The starting design is a nanobody (VHH) directed at an HTH domain-containing protein from Flavobacteriales.

Starting nanobody: EVQLVESGGGTVQPGGSLRLSCEVSGTTVSRYNYGWDRQAPGKQRELVATISIEGTTDYADSVKGRFAISRDKDKNTVYLEMNNLKPEDTAVYYCDVWGTDGRYGDVVMSWGQGTQVTVSS

Target: MDIRIIIRIHNLVHIQQTGSPKSLAENLKLSERMVYHYLNYMKLEMNAPIVYNFKKQSYCYTEDAGFCFVRN

Predicted complex (target, then binder):
């Protein structure tokens, strides 16, 4: 996992401007499958409450839970 | 929760054929993207074949023309047909799923425990 990509995804999720999974993949220069690997990692390992909002066509954080970096 | 159970692995001679099955539970097979990965001892896990939610297939160069991925809505199963098998195809094969839940927008990414394929004389 590249931490720089995680930070980029976080910033886009936070402002609700990721686009669709396909658009996000194009932006990051990754396959859609790799984007889901990053999102799943953030969800499960970083406890990020990420869901897709179909009207905004963006991943967003649910409620007040924030994204936290895991430190050693 | 989406669960995947692989089967159909075994030992075959070079040039032989196998069909791997991936039984899907917790959803219908047509709602997500699926793929097959493999990992040989001491090697990195590599993507072998994918089928998108729209039905578009893609393959690694090493297996193109020999392997075919498909899905069966009636059996809720993803298949990998493997023909003209070679010793370098020896690996544990994993079925995986990824996509966005259309109802709740949840991120779905999961894989099974794998099935062993061994190609030896």
């Amino acid at each position: 996992m590249d931490i720089r990509i995680i930070i980029r995804i976080h910033n886009l999720v936070h402002i609700q401007q990721t686009g669709s999974p396909k658009s996000l993949a194009e932006n990051l220069k990754l396959s859609e499958r790799m984007v889901y690997h990053y999102l799943n990692y953030m969800k499960l390992e970083m406890n990020a409450p990420i869901v897709y909002n179909f009207k905004k066509q963006s991943y967003c954080y649910t409620e007040d839970a924030g994204f936290c970096f895991v430190r050693n | 929760e989406v669960q995947l159970v692989e089967s159909g692995g075994g030992t075959v001679q070079p040039g032989g054929s196998l069909r791997l099955s991936c039984e899907v539970s917790g959803t219908t097979v047509s709602r997500y993207n699926y793929g097959w990965d493999r990992q040989a001892p001491g090697k990195q896990r590599e993507l072998v074949a994918t089928i998108s939610i729209e039905g578009t297939t893609d393959y690694a160069d090493s297996v193109k023309g020999r392997f075919a991925i498909s899905r069966d809505k009636d059996k809720n199963t993803v298949y990998l047909e493997m023909n003209n098998l070679k010793p370098e195809d020896t690996a544990v094969y994993y079925c995986d799923v990824w996509g966005t839940d259309g109802r709740y927008g949840d991120v779905v990414m999961s894989w099974g425990q794998g099935t062993q394929v061994t190609v030896s004389s």

Every structure and every effect on binding described here is computed, not measured. Residues are numbered sequentially along each chain, without an antibody numbering scheme.

The nanobody sits on the target mainly through CDR3. Its Trp98 and Met109 lie against a target helix bearing Arg33, Tyr36, His37 and Asn40. Target Arg33 also forms salt bridges with binder Asp37 and Asp96 and touches binder Leu47. Binder Thr100 hydrogen-bonds to target Tyr36 and Tyr59 and rests against Tyr52 and Phe54. Further along the loop, Gly105 pairs backbone to backbone with target Tyr52, while Val107 contacts target Leu39, Asn40 and Tyr59 and makes a backbone hydrogen bond to Lys43.

Each trial mutates the incumbent, the best design so far, and is judged against it.

## Trial 1

Q: What does Asp101Tyr, in CDR3, do?

A: Predicted affinity is lower, so the starting design stays. Asp101 only grazes target Phe54, and the tyrosine variant cannot be placed reliably, leaving the cause unclear.

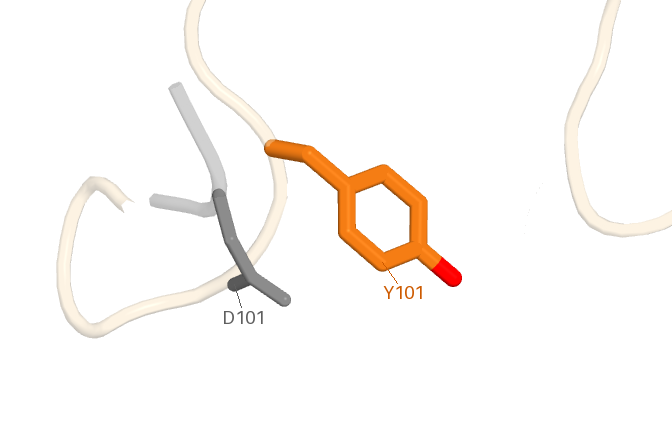
Asp101Tyr, with the old side chain gray and the new one orange; target residues, blue in these close-ups, are here too distant to be drawn. In every panel, a dashed line is a polar contact in that particular model; some don't hold up in repeat predictions, and the text doesn't count them.

## Trial 2

Q: How does Gly102Pro, next along CDR3, fare?

A: It gives a predicted gain and is carried forward. Both residues merely brush target Phe54, so contacts do not explain it. Proline restricts the backbone and may steady the loop in a useful shape.

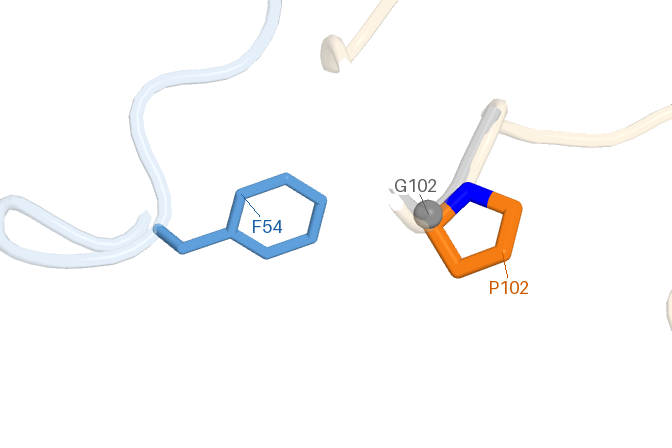
Gly102Pro beside target Phe54.

## Trial 3

Q: What follows from Gly99Thr in CDR3?

A: A large predicted loss follows, and glycine stays. Gly99 lightly touches target Tyr36, while the variant has no dependable pose. The site may lack room for a side chain, or need backbone angles that favor glycine.

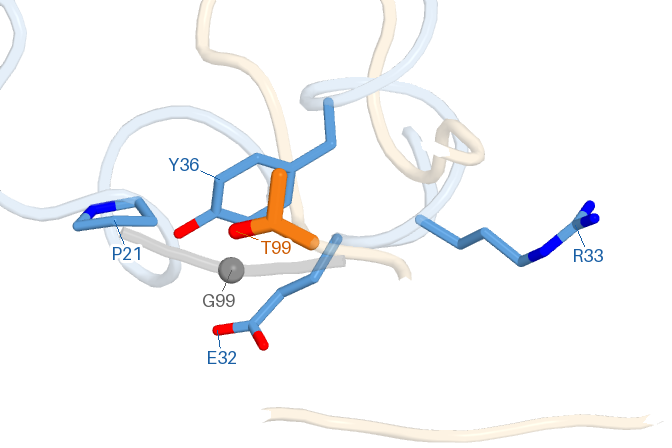
Gly99Thr laid onto the earlier pose, with target Pro21, Glu32, Arg33 and Tyr36.

## Trial 4

Q: What is the effect of Trp98Tyr/Asp106Glu, both in CDR3?

A: This is a better predicted binder and becomes the incumbent. Tyr98 lies against target Arg33 and Tyr36, as tryptophan does. Asp106 only skims target Val51, whereas glutamate, one carbon longer, forms a salt bridge with target Lys43. That bridge plausibly helps, but neither mutation is tested alone.

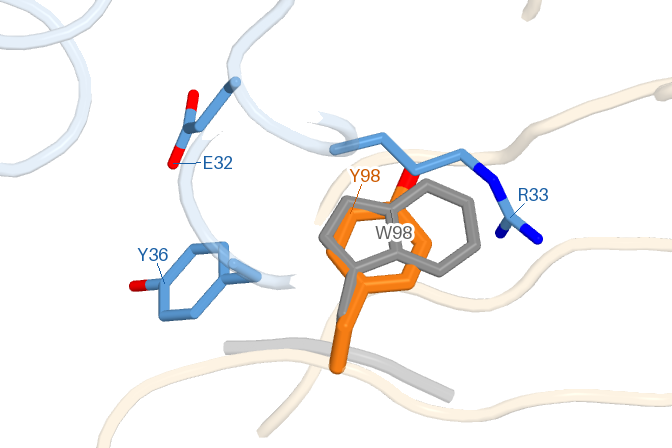
Trp98Tyr with target Glu32, Arg33 and Tyr36.

## Trial 5

Q: What happens with Asp96Met, at the base of CDR3?

A: Predicted affinity is about the same, and the incumbent stands. A salt bridge to target Arg33 gives way to packing against it. Arginine offers both a charged tip and a hydrocarbon stem, so one kind of contact may compensate for the other.

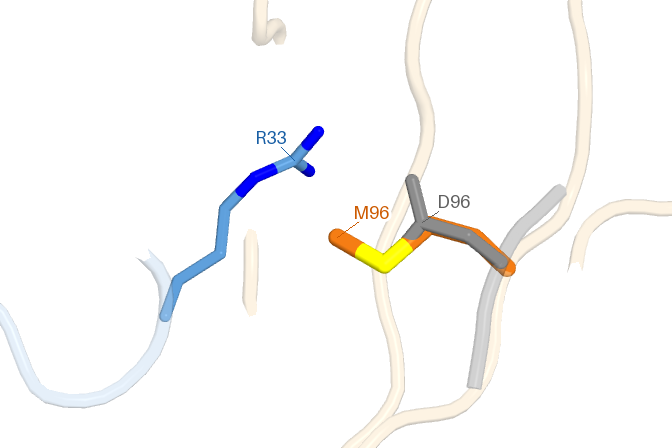
Asp96Met beside target Arg33.

## Trial 6

Q: How does Arg31Tyr, in CDR1, compare?

A: Predicted affinity is higher, and the mutation is kept. Neither residue makes a lasting target contact, although binder Val107 regains a contact with target Tyr59 that has lapsed since the start. The effect may be indirect.

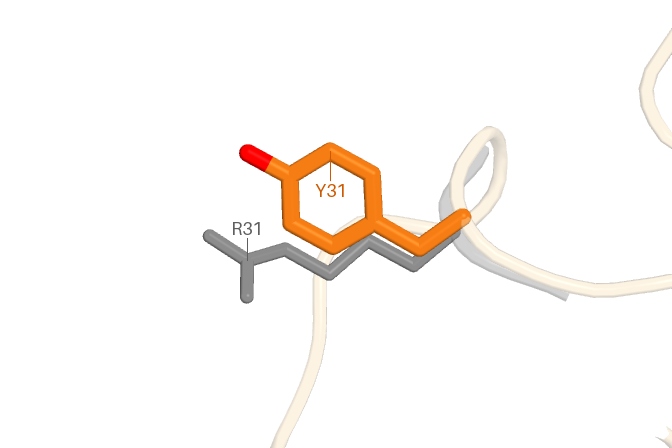
Arg31Tyr, with no target residue near enough to draw.

## Trial 7

Q: What does Asp96Met do with Tyr31 now in the binder?

A: Again predicted affinity is essentially unchanged, so Asp96 remains. Packing once more replaces the salt bridge to target Arg33, suggesting that the two are worth about the same here.

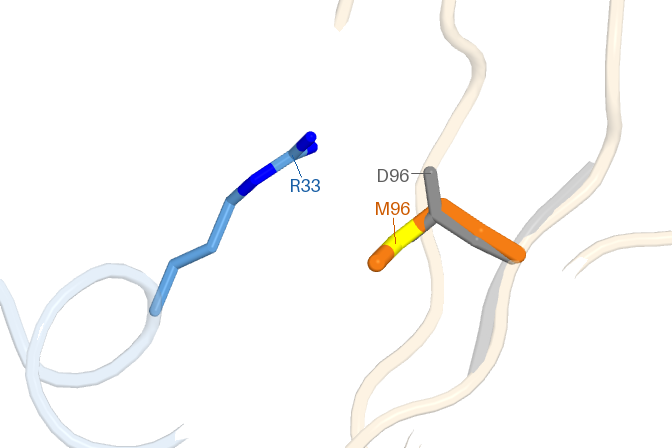
Asp96Met with target Arg33.

## Trial 8

Q: What comes of Asn33Asp in the binder's CDR1?

A: The variant is a poorer predicted binder and is dropped. Neutral Asn33 makes slight contact with target Glu32 and Tyr36. Aspartate puts a negative charge near that of Glu32, and repulsion is the likely cost.

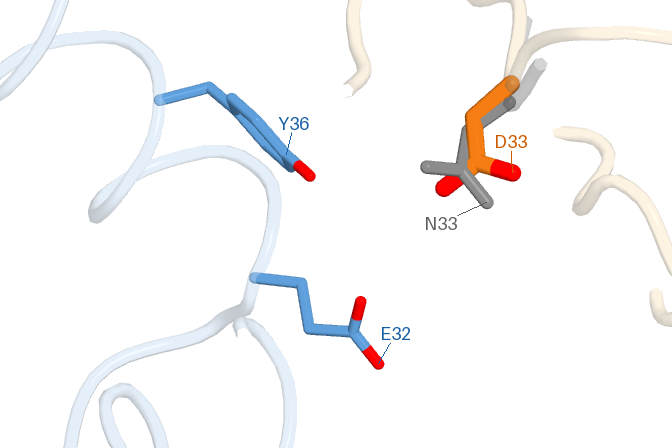
Asn33Asp with target Glu32 and Tyr36.

## Trial 9

Q: How does the CDR3 combination Tyr98Pro/Tyr104Asp/Gly105Ala fare?

A: Predicted affinity is much lower, and none is kept. In the incumbent, Tyr98 rests on target Arg33 and Tyr36, Tyr104 grazes target Val51, and Gly105 bonds to the backbone of target Tyr52. The variant cannot be positioned with confidence. Losing an aromatic ring or distorting the loop could each contribute.

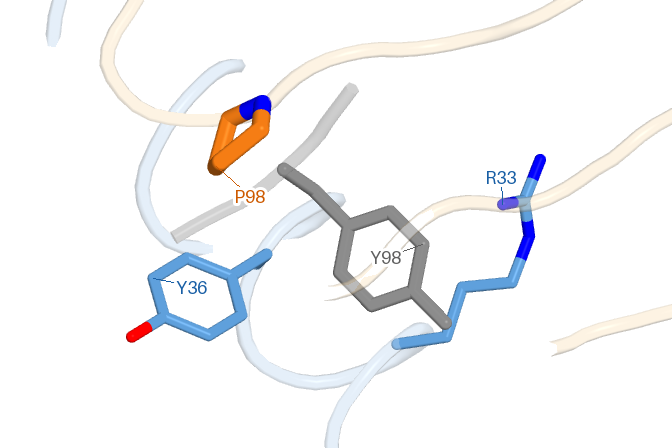
Tyr98Pro laid onto the earlier pose, with target Arg33 and Tyr36.

## Trial 10

Q: What does Gly99Pro do in CDR3?

A: It brings a large predicted loss and is discarded. Glycine's light touch on target Tyr36 gives way to an uncertain pose. The substitution favored at binder position 102 does not transfer, perhaps because position 99 needs a different backbone shape or offers less space.

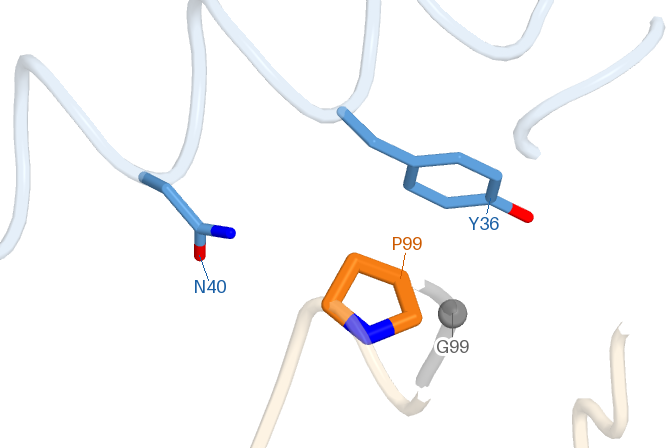
Gly99Pro with target Tyr36 and Asn40.

## Trial 11

Q: What about Gly99Tyr at the same position?

A: This is a far poorer predicted binder, so Gly99 stays. A ring might in principle stack on target Tyr36, but no reliable pose emerges. Threonine, proline and tyrosine differ widely, which suggests that losing glycine is itself the problem.

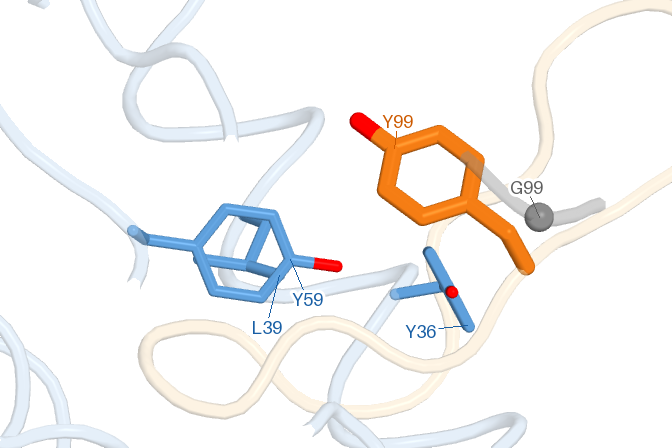
Gly99Tyr laid onto the earlier pose, with target Tyr36, Leu39 and Tyr59.

## Trial 12

Q: What results from Thr50Asn/Asp96Met/Asp101Glu, spanning CDR2 and CDR3?

A: The result is a predicted gain, and all three carry forward. Asn50 gives up threonine's faint contact with target Arg33, Met96 trades the salt bridge to that arginine for packing, and Glu101 brushes target Phe54 as aspartate does. Binder Val107 loses contact with target Tyr59. These changes do not explain the gain, and although Asp96Met alone is neutral in earlier trials, no single mutation can be credited.

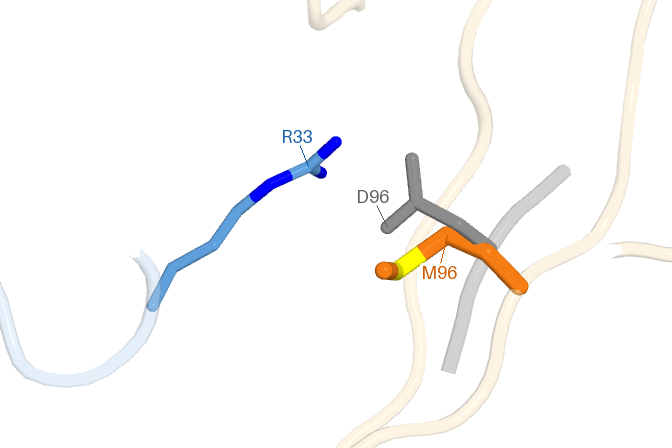
Asp96Met next to target Arg33.

## Trial 13

Q: How does Tyr98Gln, in CDR3, compare?

A: Predicted affinity is far lower, and tyrosine is retained. Glutamine still touches target Arg33 and Tyr36, but binder Met96 loses its packing on Arg33 and binder Thr100 its hydrogen bonds to Tyr36. An aromatic ring here appears to support the neighboring contacts.

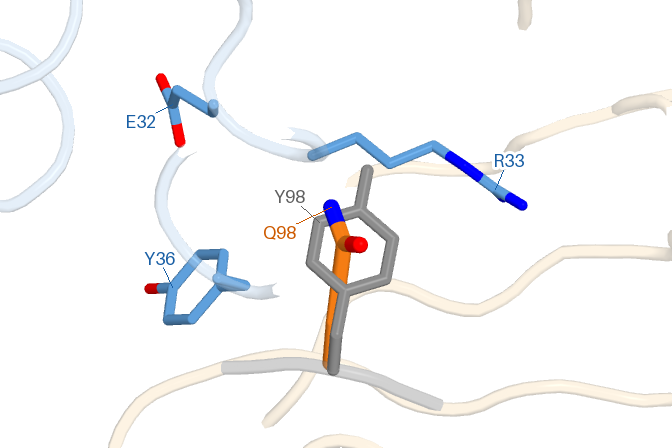
Tyr98Gln with target Glu32, Arg33 and Tyr36.

## Trial 14

Q: What is the effect of Pro102Ile/Tyr104Gln/Met109Thr, all in CDR3?

A: A large predicted loss leaves the incumbent in place. Position 102 keeps its marginal contact with target Phe54, as does 104 with target Val51 and Tyr52. Met109 spans target Tyr36, His37 and Asn40, whereas the shorter threonine reaches only Asn40. That lost packing is a plausible cause, though it is not isolated.

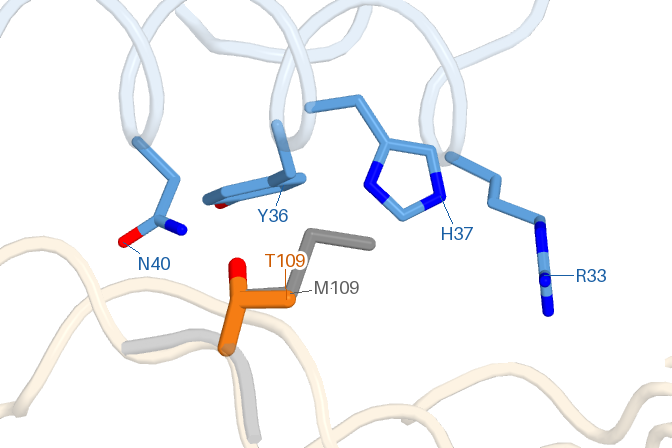
Met109Thr with target Arg33, Tyr36, His37 and Asn40.

## Trial 15

Q: What happens with Gly99Leu/Tyr104Leu/Met109Asn in the same loop?

A: The variant is a much poorer predicted binder and is set aside. Its pose is too uncertain to give contacts. Replacing Gly99 beside target Tyr36 may be enough, given the earlier trials, but Met109's packing on the helix and Tyr104's light contacts are also at stake.

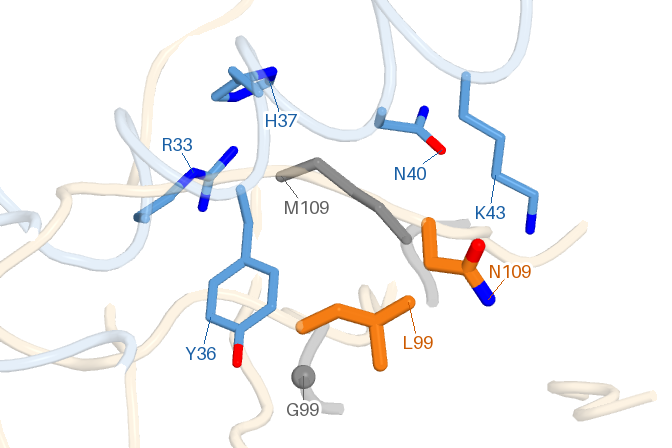
Met109Asn and Gly99Leu laid onto the earlier pose, with target Arg33, Tyr36, His37, Asn40 and Lys43.

## Trial 16

Q: What does Thr100Ile, in CDR3, do?

A: Predicted affinity is much lower, so Thr100 stays. Isoleucine contacts target Pro21, Tyr36, Tyr52 and Phe54, but lacks the hydroxyl that bonds to Tyr36 and Tyr59, and the backbone bond to Tyr36 also disappears. Broader nonpolar contact apparently cannot replace these hydrogen bonds.

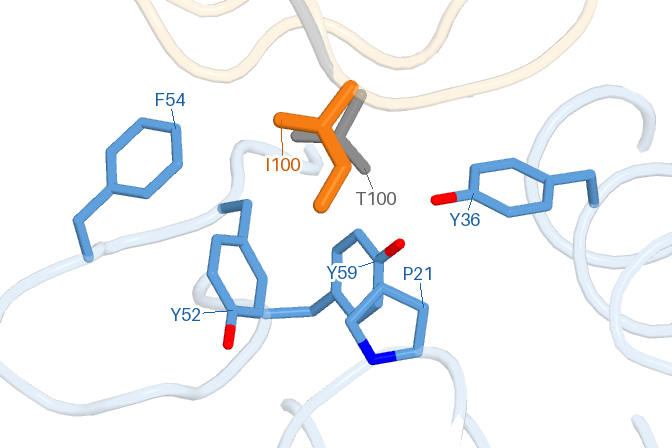
Thr100Ile among target Pro21, Tyr36, Tyr52, Phe54 and Tyr59.

## Trial 17

Q: How does the CDR3 pair Met96Asp/Tyr98Phe fare?

A: It gives a predicted loss and is not kept. Asp96 restores the salt bridge to target Arg33, and Phe98 lies on target Arg33 and Tyr36 like tyrosine. Since the exchange at 96 is neutral in earlier designs, the missing tyrosine hydroxyl may matter, but the contacts do not settle this.

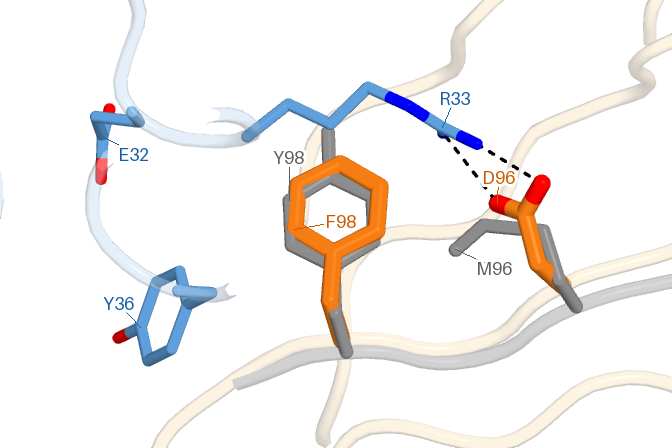
Tyr98Phe and Met96Asp with target Glu32, Arg33 and Tyr36.

## Trial 18

Q: What comes of Arg103Trp/Gly105Arg in CDR3?

A: The predicted loss is large, and the incumbent stands. Arg103 only skims target Phe54, while Gly105 pairs with the backbone of target Tyr52. The variant has no trustworthy pose. A side chain at 105 may obstruct that pairing, though the bulky tryptophan could also contribute.

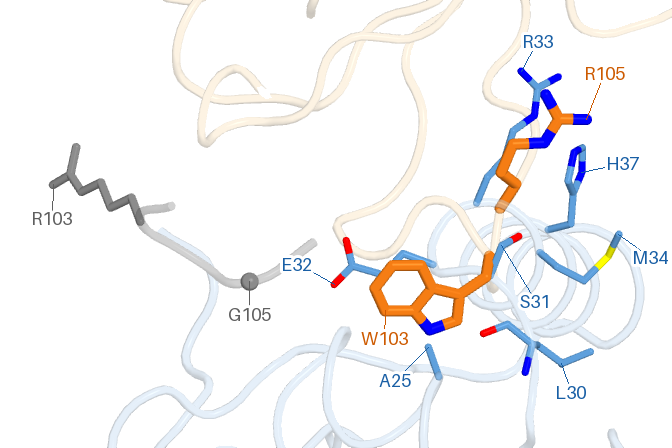
Gly105Arg and Arg103Trp laid onto the earlier pose, with target residues including Leu30, Glu32, Arg33, Met34 and His37.

## The final design

The best design comes from trial 12 and is a far better predicted binder than the start. It carries Arg31Tyr/Thr50Asn/Asp96Met/Trp98Tyr/Asp101Glu/Gly102Pro/Asp106Glu, and its interface is modelled with confidence.

Final nanobody: EVQLVESGGGTVQPGGSLRLSCEVSGTTVSYYNYGWDRQAPGKQRELVANISIEGTTDYADSVKGRFAISRDKDKNTVYLEMNNLKPEDTAVYYCMVYGTEPRYGEVVMSWGQGTQVTVSS

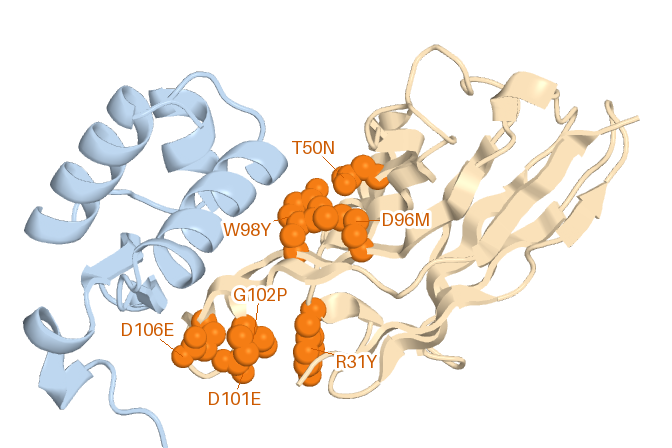
The final complex, with the target pale blue, the binder pale orange and the side chains that differ from the start as orange spheres.

The predictions favor a CDR3 that covers the target's helix from Arg33 to Lys43 and pairs with its strand at Tyr52. On the helix, they favor an aromatic residue at binder position 98, preferably tyrosine, against Arg33 and Tyr36, and probably a long, nonpolar side chain like Met109 across Tyr36, His37 and Asn40. Binder Val107 covers target Leu39 and Asn40, Glu106 pairs with target Lys43, and framework Trp111 rests on target His37. Target Arg33 keeps a salt bridge with framework Asp37 and accepts either aspartate or methionine at binder position 96.

Within the loop, the predictions favor the small hydrogen-bonding Thr100, glycine at 99, proline at 102 and probably glycine at 105. Tyr31 in CDR1 is also favored, without a steady contact. They disfavor a side chain at 99, loss of the ring at 98 or the hydroxyl at 100, tyrosine at 101, and a negative charge beside target Glu32.